The binder covers a β-sheet face of a polyketide cyclase from Nocardia terpenica, along with the sheet's edge strand and part of an adjacent helix.

Target sequence: MTERHRFLAASTATVVATRGNVWALWADVNGWTSWNTGIKASRLHGNFKQGSTFDLTLQGGLTAVGTIVEVSQGEGFTDETPTPFGVVRNDHRMAVFGDLVIVTHRVAADIDTAVAAEFGTGIWPGMQTGLYDSLAELVDLAGD

Starting 64-residue minibinder: MFEIIEEIFVELVKLLRRIVRRRLKAYLRYDEDDDGDVTITITVRFTDDDGDTENITIIIKFKR

The predicted pose of the binder on its target:
């Protein structure tokens, strides 16, 4: 049984936008490179729904296959990607208050204990920065 | 914990929008490492009519 250490980061941004604009950017997996600074390429297999897989090439060159594990239409979705060092789960949620859309991205990386120290110093800081920068780009694209 | 911080952040943004007559963008950043160290960063950027920007950043760190 593999023990894992969890690394968590989250970011929330507010934007004057329509819900549909944010949703369109999330659901267009093939277009994620327009806002997700941590990925070099992405391609969805089939439709944007629970159970569908997608190919990723990360900025470091690592390739992976993620799975959409949960979709709440128009509100959020979660994906999960196994990697050689553990499992990375990305949550995406939005809520509406008047003309504001509040958009949250959250990453939970459950990393094998044997490599957690190296991950935490070598990879995790870039993932944190990528999470923050990607959300900022997303809301700039979605905004009115 | 993040959910509570997010709610406070959203209420702060709503308040600032009512008080400040400039366009604003706000960002909340939350991270927690494996030692239980939590960092919360709130950045609010105000843009005036001339396009000049000002930033306020609040950083809160604690051990969970």
């Amino acid at each position: 049984m593999t023990e894992r250490h969890r690394f968590l980061a989250a970011s929330t941004a507010t934007v004057v936008a329509t819900r549909g604009n944010v949703w369109a950017l999330w659901a267009d997996v093939n277009g994620w490179t327009s806002w997700n600074t941590g990925i070099k390429a992405s391609r969805l297999h089939g439709n944007f729904k629970q159970g569908s897989t997608f190919d990723l090439t990360l900025q470091g060159g690592l390739t992976a296959v993620g799975t959409i594990v949960e979709v709440s239409q128009g509100e959020g979705f979660t994906d999960e990607t196994p990697t050689p060092f553990g499992v990375v789960r990305n949550d995406h949620r939005m809520a509406v208050f008047g003309d504001l859309v509040i958009v949250t991205h959250r990453v939970a990386a459950d990393i094998d204990t044997a490599v957690a120290a190296e991950f935490g110093t070598g990879i995790w800081p870039g993932m944190q920065t990528g999470l923050y920068d990607s959300l900022a780009e997303l809301v700039d694209l979605a905004g009115d | 914990m993040f959910e509570i911080i997010e709610e406070i952040f959203v209420e702060l943004v709503k308040l600032l929008r009512r008080i400040v007559r400039r366009r604003l963008k706000a960002y909340l950043r939350y991270d927690e490492d494996d030692d239980g160290d939590v960092t919360i960063t709130i950045t609010v950027r105000f843009t005036d009519d001339d396009g000049d920007t000002e930033n306020i950043t609040i950083i809160i760190k604690f051990k969970r």

The binder's first helix lies across the sheet, while its first strand pairs with the edge strand at target Ala10, Thr12 and Thr14. All structures and binding effects described here are computed, and none has been measured. Each mutant is built on and compared with the best design so far, and its substitutions are dropped unless stated otherwise.

A26P/D35G gives a large predicted loss. Binder Ala26 makes a backbone hydrogen bond with target Thr14, whereas binder Asp35 sits in a loop without a stable contact. The mutant has no reliable modelled pose. Proline lacks an amide hydrogen and probably disrupts strand pairing, although the two substitutions are not tested separately.

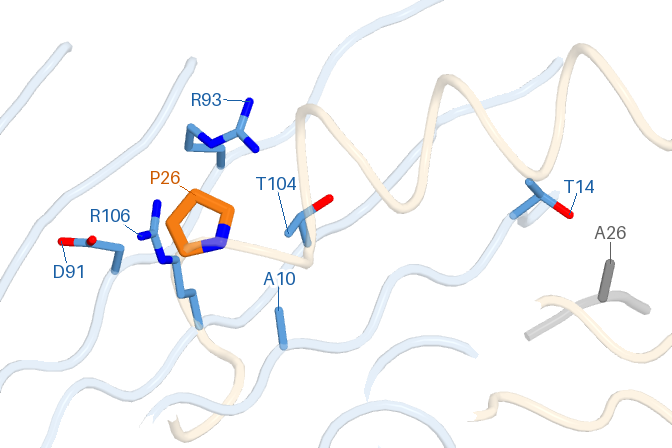
A26P overlaid on the earlier design's pose near target Thr14, with the old side chain gray, the new one orange and target residues blue. Here and below, any dashes link polar atoms that lie close in one sampled model; the text follows the consensus of the predictions, so the two can differ.

Y30L leaves predicted affinity about the same. Leucine keeps this strand position's backbone hydrogen bond with target Ala10 and adds side-chain contact there. Nearby, binder Glu6 trades its contacts with target Thr12 for a salt bridge to target Arg106, and binder Phe2 shifts from target Thr104 toward Ala9. The aromatic ring at position 30 appears dispensable.

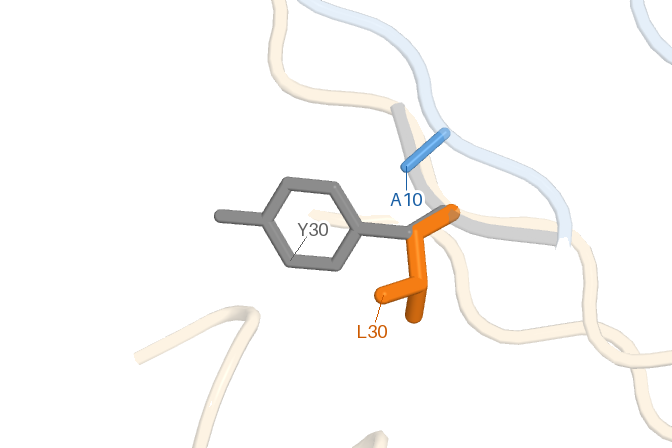
Y30L beside target Ala10.

E32I is expected to hurt. Binder Glu32, at the far end of the pairing strand, only grazes target Leu8, and the isoleucine mutant cannot be placed with confidence. So marginal a contact does not explain the loss.

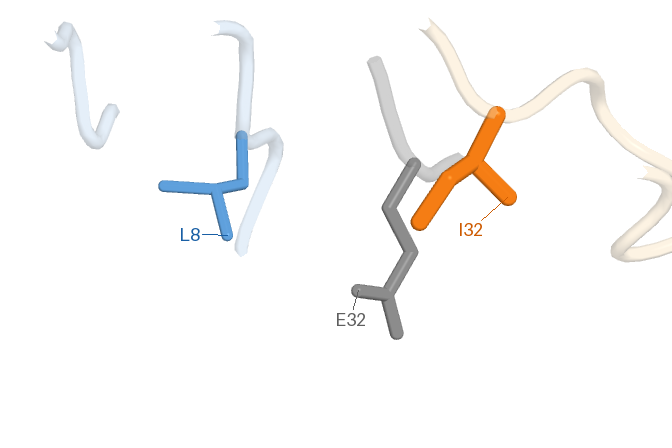
E32I beside target Leu8.

For F2V/E32R, the predicted effect is negative. Binder Phe2 rests against target Ala10 and Thr104 at the start of the helix, and valine may be too small to span them. Arginine also reverses the charge at binder position 32. With no dependable pose, either change could be responsible.

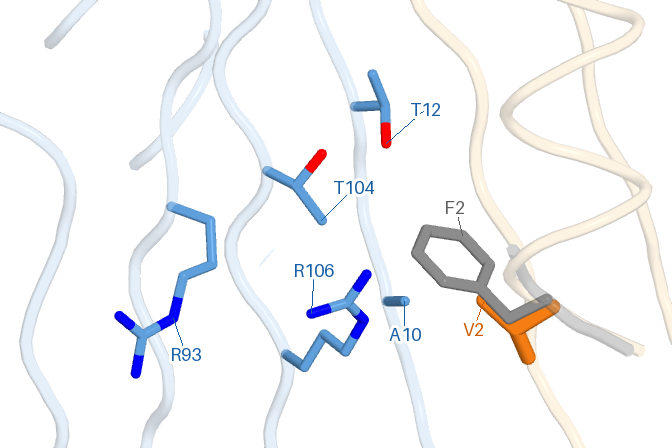
F2V near target Ala10, Thr104 and Arg106.

Y27P sharply decreases predicted affinity. Binder Tyr27 reaches from the pairing strand to target Ala13 and the helical Ala136. The mutant's placement is uncertain, but proline removes the ring and restricts the backbone, probably damaging both packing and strand geometry.

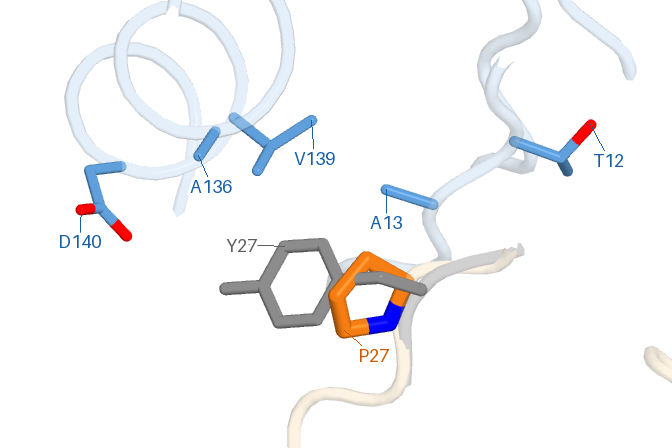
Y27P near target Ala13 and Ala136.

F2Y/Y30D is computed to be strongly unfavorable, and no convincing pose emerges. Tyrosine adds a hydroxyl to the ring that meets target Ala10 and Thr104. Aspartate, a poor strand former, puts a charge where the binder's backbone pairs with target Ala10. Both are plausible liabilities, and their effects cannot be separated.

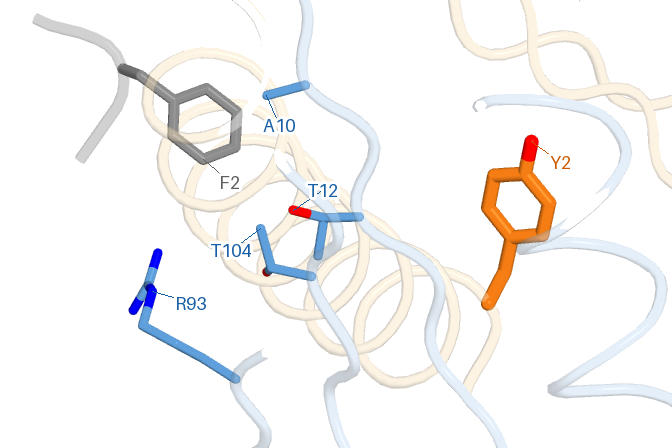
F2Y overlaid on the earlier design's pose near target Ala10 and Thr104.

With F2L/V10A, predicted affinity decreases. Both substitutions shrink hydrophobic side chains on the binder's helix: Phe2, against target Ala10 and Thr104, and Val10, against target Ile102. Poorer coverage of the sheet is a reasonable inference, though the mutant yields no trustworthy pose.

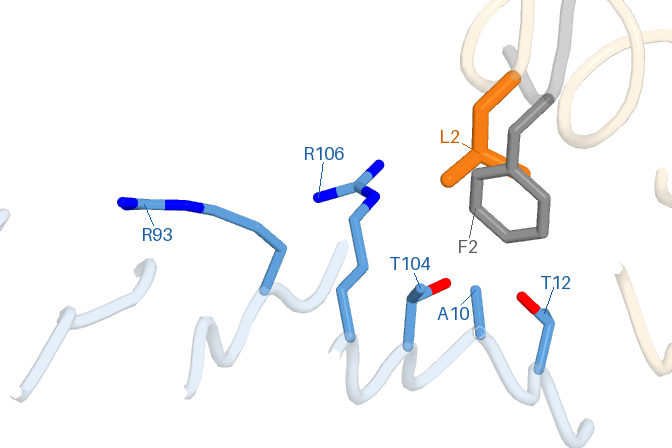
F2L near target Ala10, Thr104 and Arg106.

Y27F produces a predicted gain. Phenylalanine retains the contacts with target Ala13 and Ala136 and adds one with target Val139. Removing the hydroxyl may let the ring settle more easily among these nonpolar side chains. This mutant becomes the best design so far.

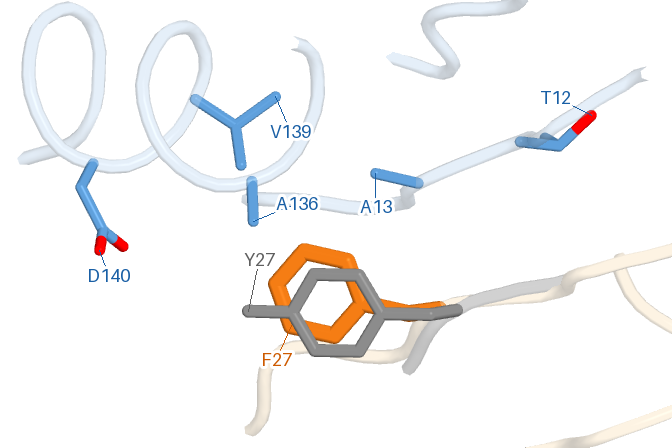
Y27F among target Ala13, Ala136 and Val139.

The predicted effect of Y30R is strongly negative. Binder Tyr30 pairs through its backbone with target Ala10, and the arginine mutant has no well-defined pose. Since leucine is tolerated here, charge is a likelier cause than loss of the ring, perhaps through burial or repulsion from nearby target Arg106.

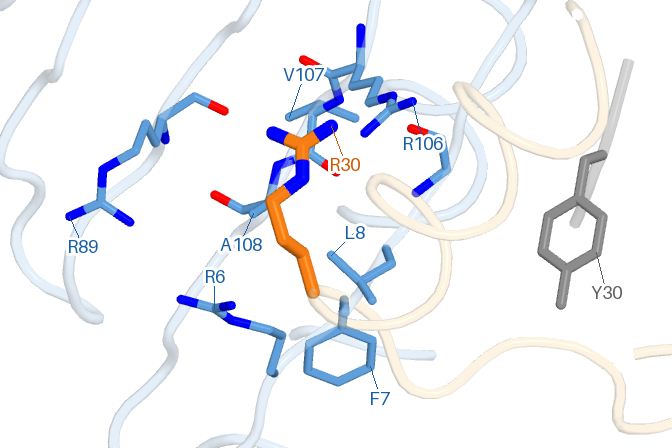
Y30R overlaid on the earlier design's pose near target Leu8, Ala9 and Arg106.

R29Y makes little difference to predicted affinity. Both the old and new side chains extend from the binder's strand to lie against target Tyr132. This contact seems to need no positive charge, and an aromatic ring serves about as well as arginine.

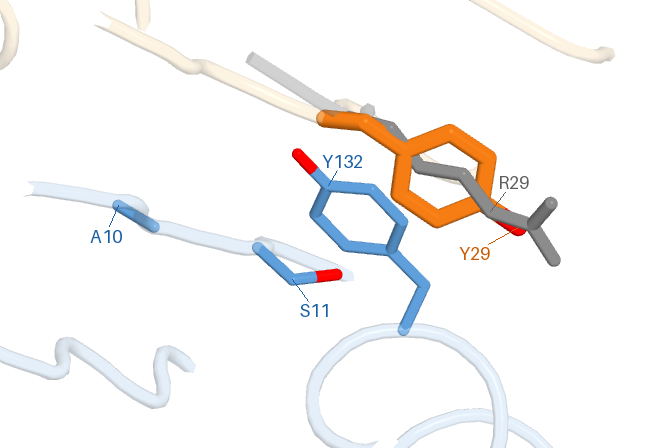
R29Y beside target Tyr132.

V13M/Y30K is expected to hurt substantially. Binder Val13 touches target Thr14 from the helix, and the longer methionine could crowd it, but the modelled pose is too uncertain to tell. Lysine again places a positive charge at binder position 30. The result resembles that of Y30R, so methionine need not be the cause.

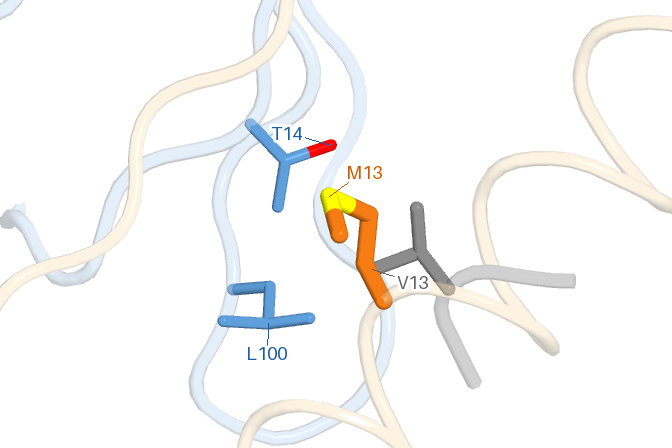
V13M near target Thr14 and Leu100.

F27H is computed to be roughly neutral. Histidine keeps the contacts with target Ala13 and Ala136 and gives up Val139, while gaining contact with target Tyr132 and a hydrogen bond to target Ser11. These changes may offset one another, suggesting that a compact polar ring also suits the site.

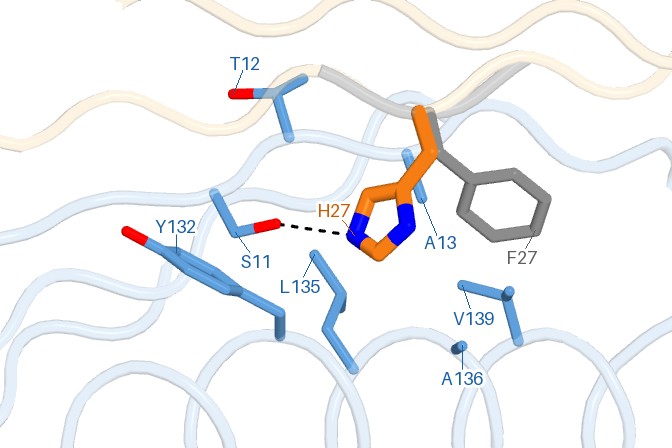
F27H among target Ser11, Ala13, Tyr132 and Ala136.

F2Q results in a predicted loss. In the best design so far, binder Phe2 contacts target Ala10, Thr104 and Arg106, whereas glutamine reaches only Ala10. Binder Glu3 also loses its salt bridge to target Arg106, and binder Glu6 loses its contacts with target Thr12. The phenyl ring thus appears to seat this end of the helix.

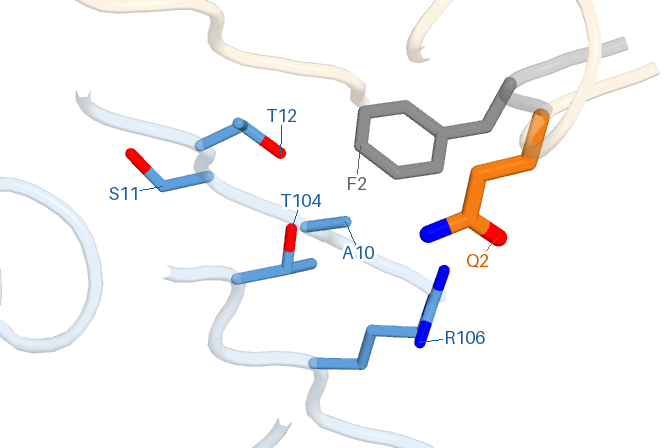
F2Q near target Ala10, Thr104 and Arg106.

Predicted affinity decreases steeply with F2D/D34F. Aspartate replaces the same phenyl ring with a short, charged group, while phenylalanine replaces binder Asp34, a loop residue that only brushes target His5 and Phe7. No reliable pose is obtained. Lost packing at position 2 would agree with F2Q, but the loop substitution may contribute.

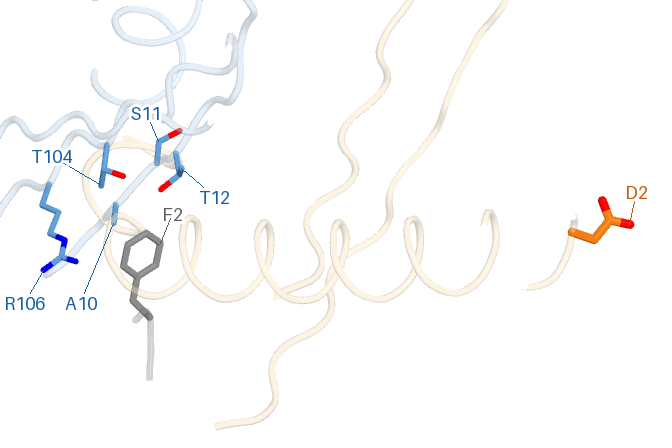
F2D overlaid on the earlier design's pose near target Ala10, Thr104 and Arg106.

R17K is computed to be unfavorable. Like arginine, lysine at this helix position forms a salt bridge with target Asp99 and lies against target Leu100. The contacts therefore do not account for the loss, although arginine's broader guanidinium group may engage this loop better.

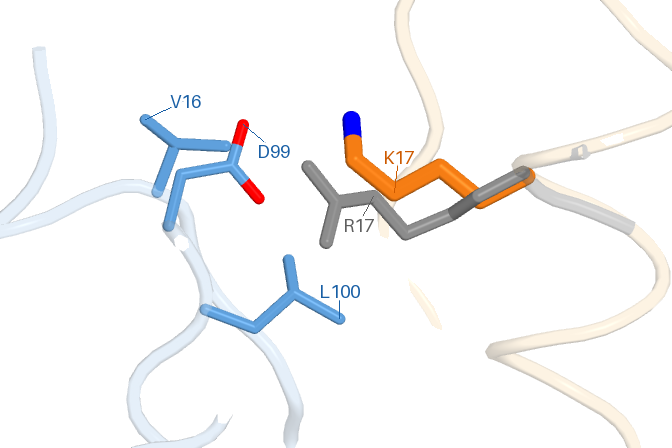
R17K beside target Asp99 and Leu100.

The predicted effect of E3R is negative. Binder Glu3 forms a salt bridge from the helix to target Arg106, whereas arginine makes no persistent contact. Replacing an attractive charge pair with like charges probably explains the result.

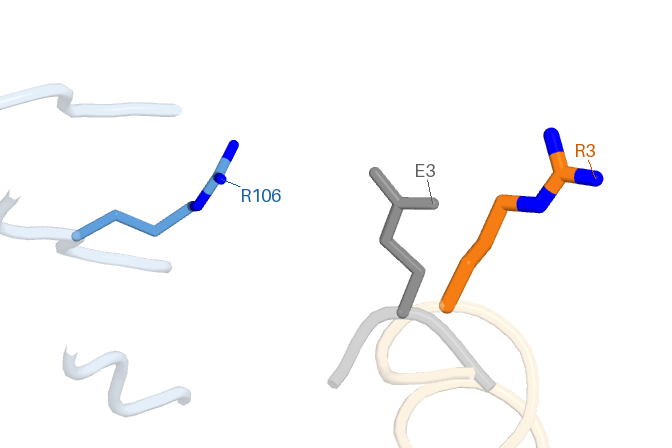
E3R beside target Arg106.

E6L/K14L greatly increases predicted affinity. On the binder's helix, Leu6 gives up the glutamate's hydrogen bonds to target Thr12 and Thr104 but still rests on Thr12. Binder Leu14 takes over the lysine's contact with target Phe97. Binder Val10 now also reaches target Phe97, and binder Glu32 settles against target Leu8. Meanwhile, binder Phe27 loses contact with target Val139, and binder Leu28 loses a backbone hydrogen bond to target Ser11.

Leucine favors helices and costs less to bury than a charged side chain, so the pair plausibly makes a better nonpolar face against the sheet. Neither substitution can be credited alone. Both are carried forward into the new best design so far.

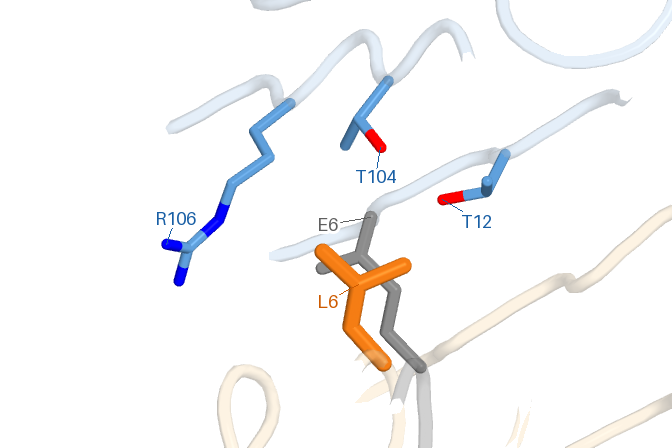
E6L near target Thr12, Thr104 and Arg106.

R29L/E32M leads to a large predicted loss. Binder Leu29 makes only glancing contact with target Tyr132, which the arginine lies against. Binder Met32 keeps the backbone hydrogen bond with target Leu8 but loses the packing there. Hydrogen bonds from binder Asp31 to target Tyr132 and from binder Asp34 to target His5 also disappear. Binder Phe27 gains contact with target Tyr132, and binder Leu28 regains its bond to target Ser11. On balance this end of the strand seems to loosen, through either substitution or both.

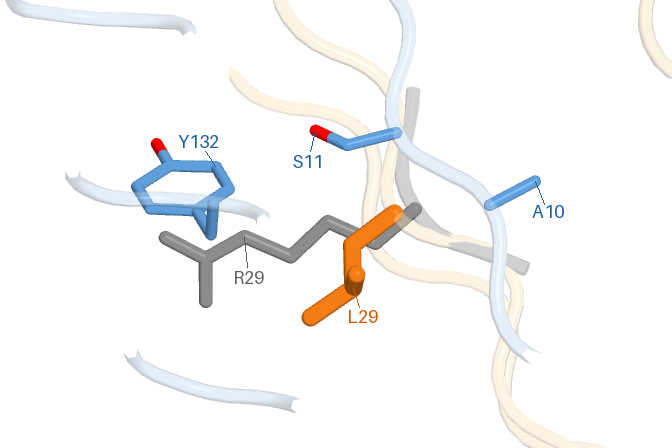
R29L near target Ala10, Ser11 and Tyr132.

The best design overall carries E6L/K14L/Y27F. Its modelled interface is confident, and its predicted affinity is far higher than that of the starting design.

Final sequence: MFEIILEIFVELVLLLRRIVRRRLKAFLRYDEDDDGDVTITITVRFTDDDGDTENITIIIKFKR

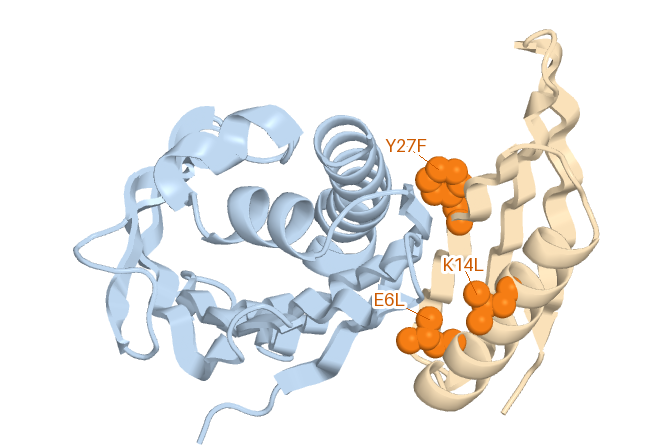
The final complex, with the target pale blue, the binder pale orange and side chains that differ from the start shown as orange spheres.

For this target, the predictions favor a helix with a nonpolar face against the sheet. Binder Phe2 covers target Ala10, Thr104 and Arg106, binder Leu6, Phe9 and Val13 cover target Thr12 and Thr14, and binder Val10 and Leu14 cover the patch formed by target Phe97 and Ile102. Complementary charges flank this face: glutamate at binder position 3 for target Arg106, and arginine in preference to lysine at position 17 for target Asp99.

The predictions also favor an unbroken strand in which binder positions 26, 28, 30 and 32 pair with target Thr14, Thr12, Ala10 and Leu8. Position 27 suits a compact ring, phenylalanine or histidine, beside target Ala13, and position 29 suits arginine or tyrosine against target Tyr132. Position 30 accepts the uncharged tyrosine or leucine. Binder Glu32 is best retained, and binder Asp31 and Asp34 add hydrogen bonds to target Gln128, Tyr132 and His5. The predictions argue against proline in the strand, charge at position 30, positive charge at position 3 and replacement of Phe2, though several of these changes are seen only alongside a second substitution.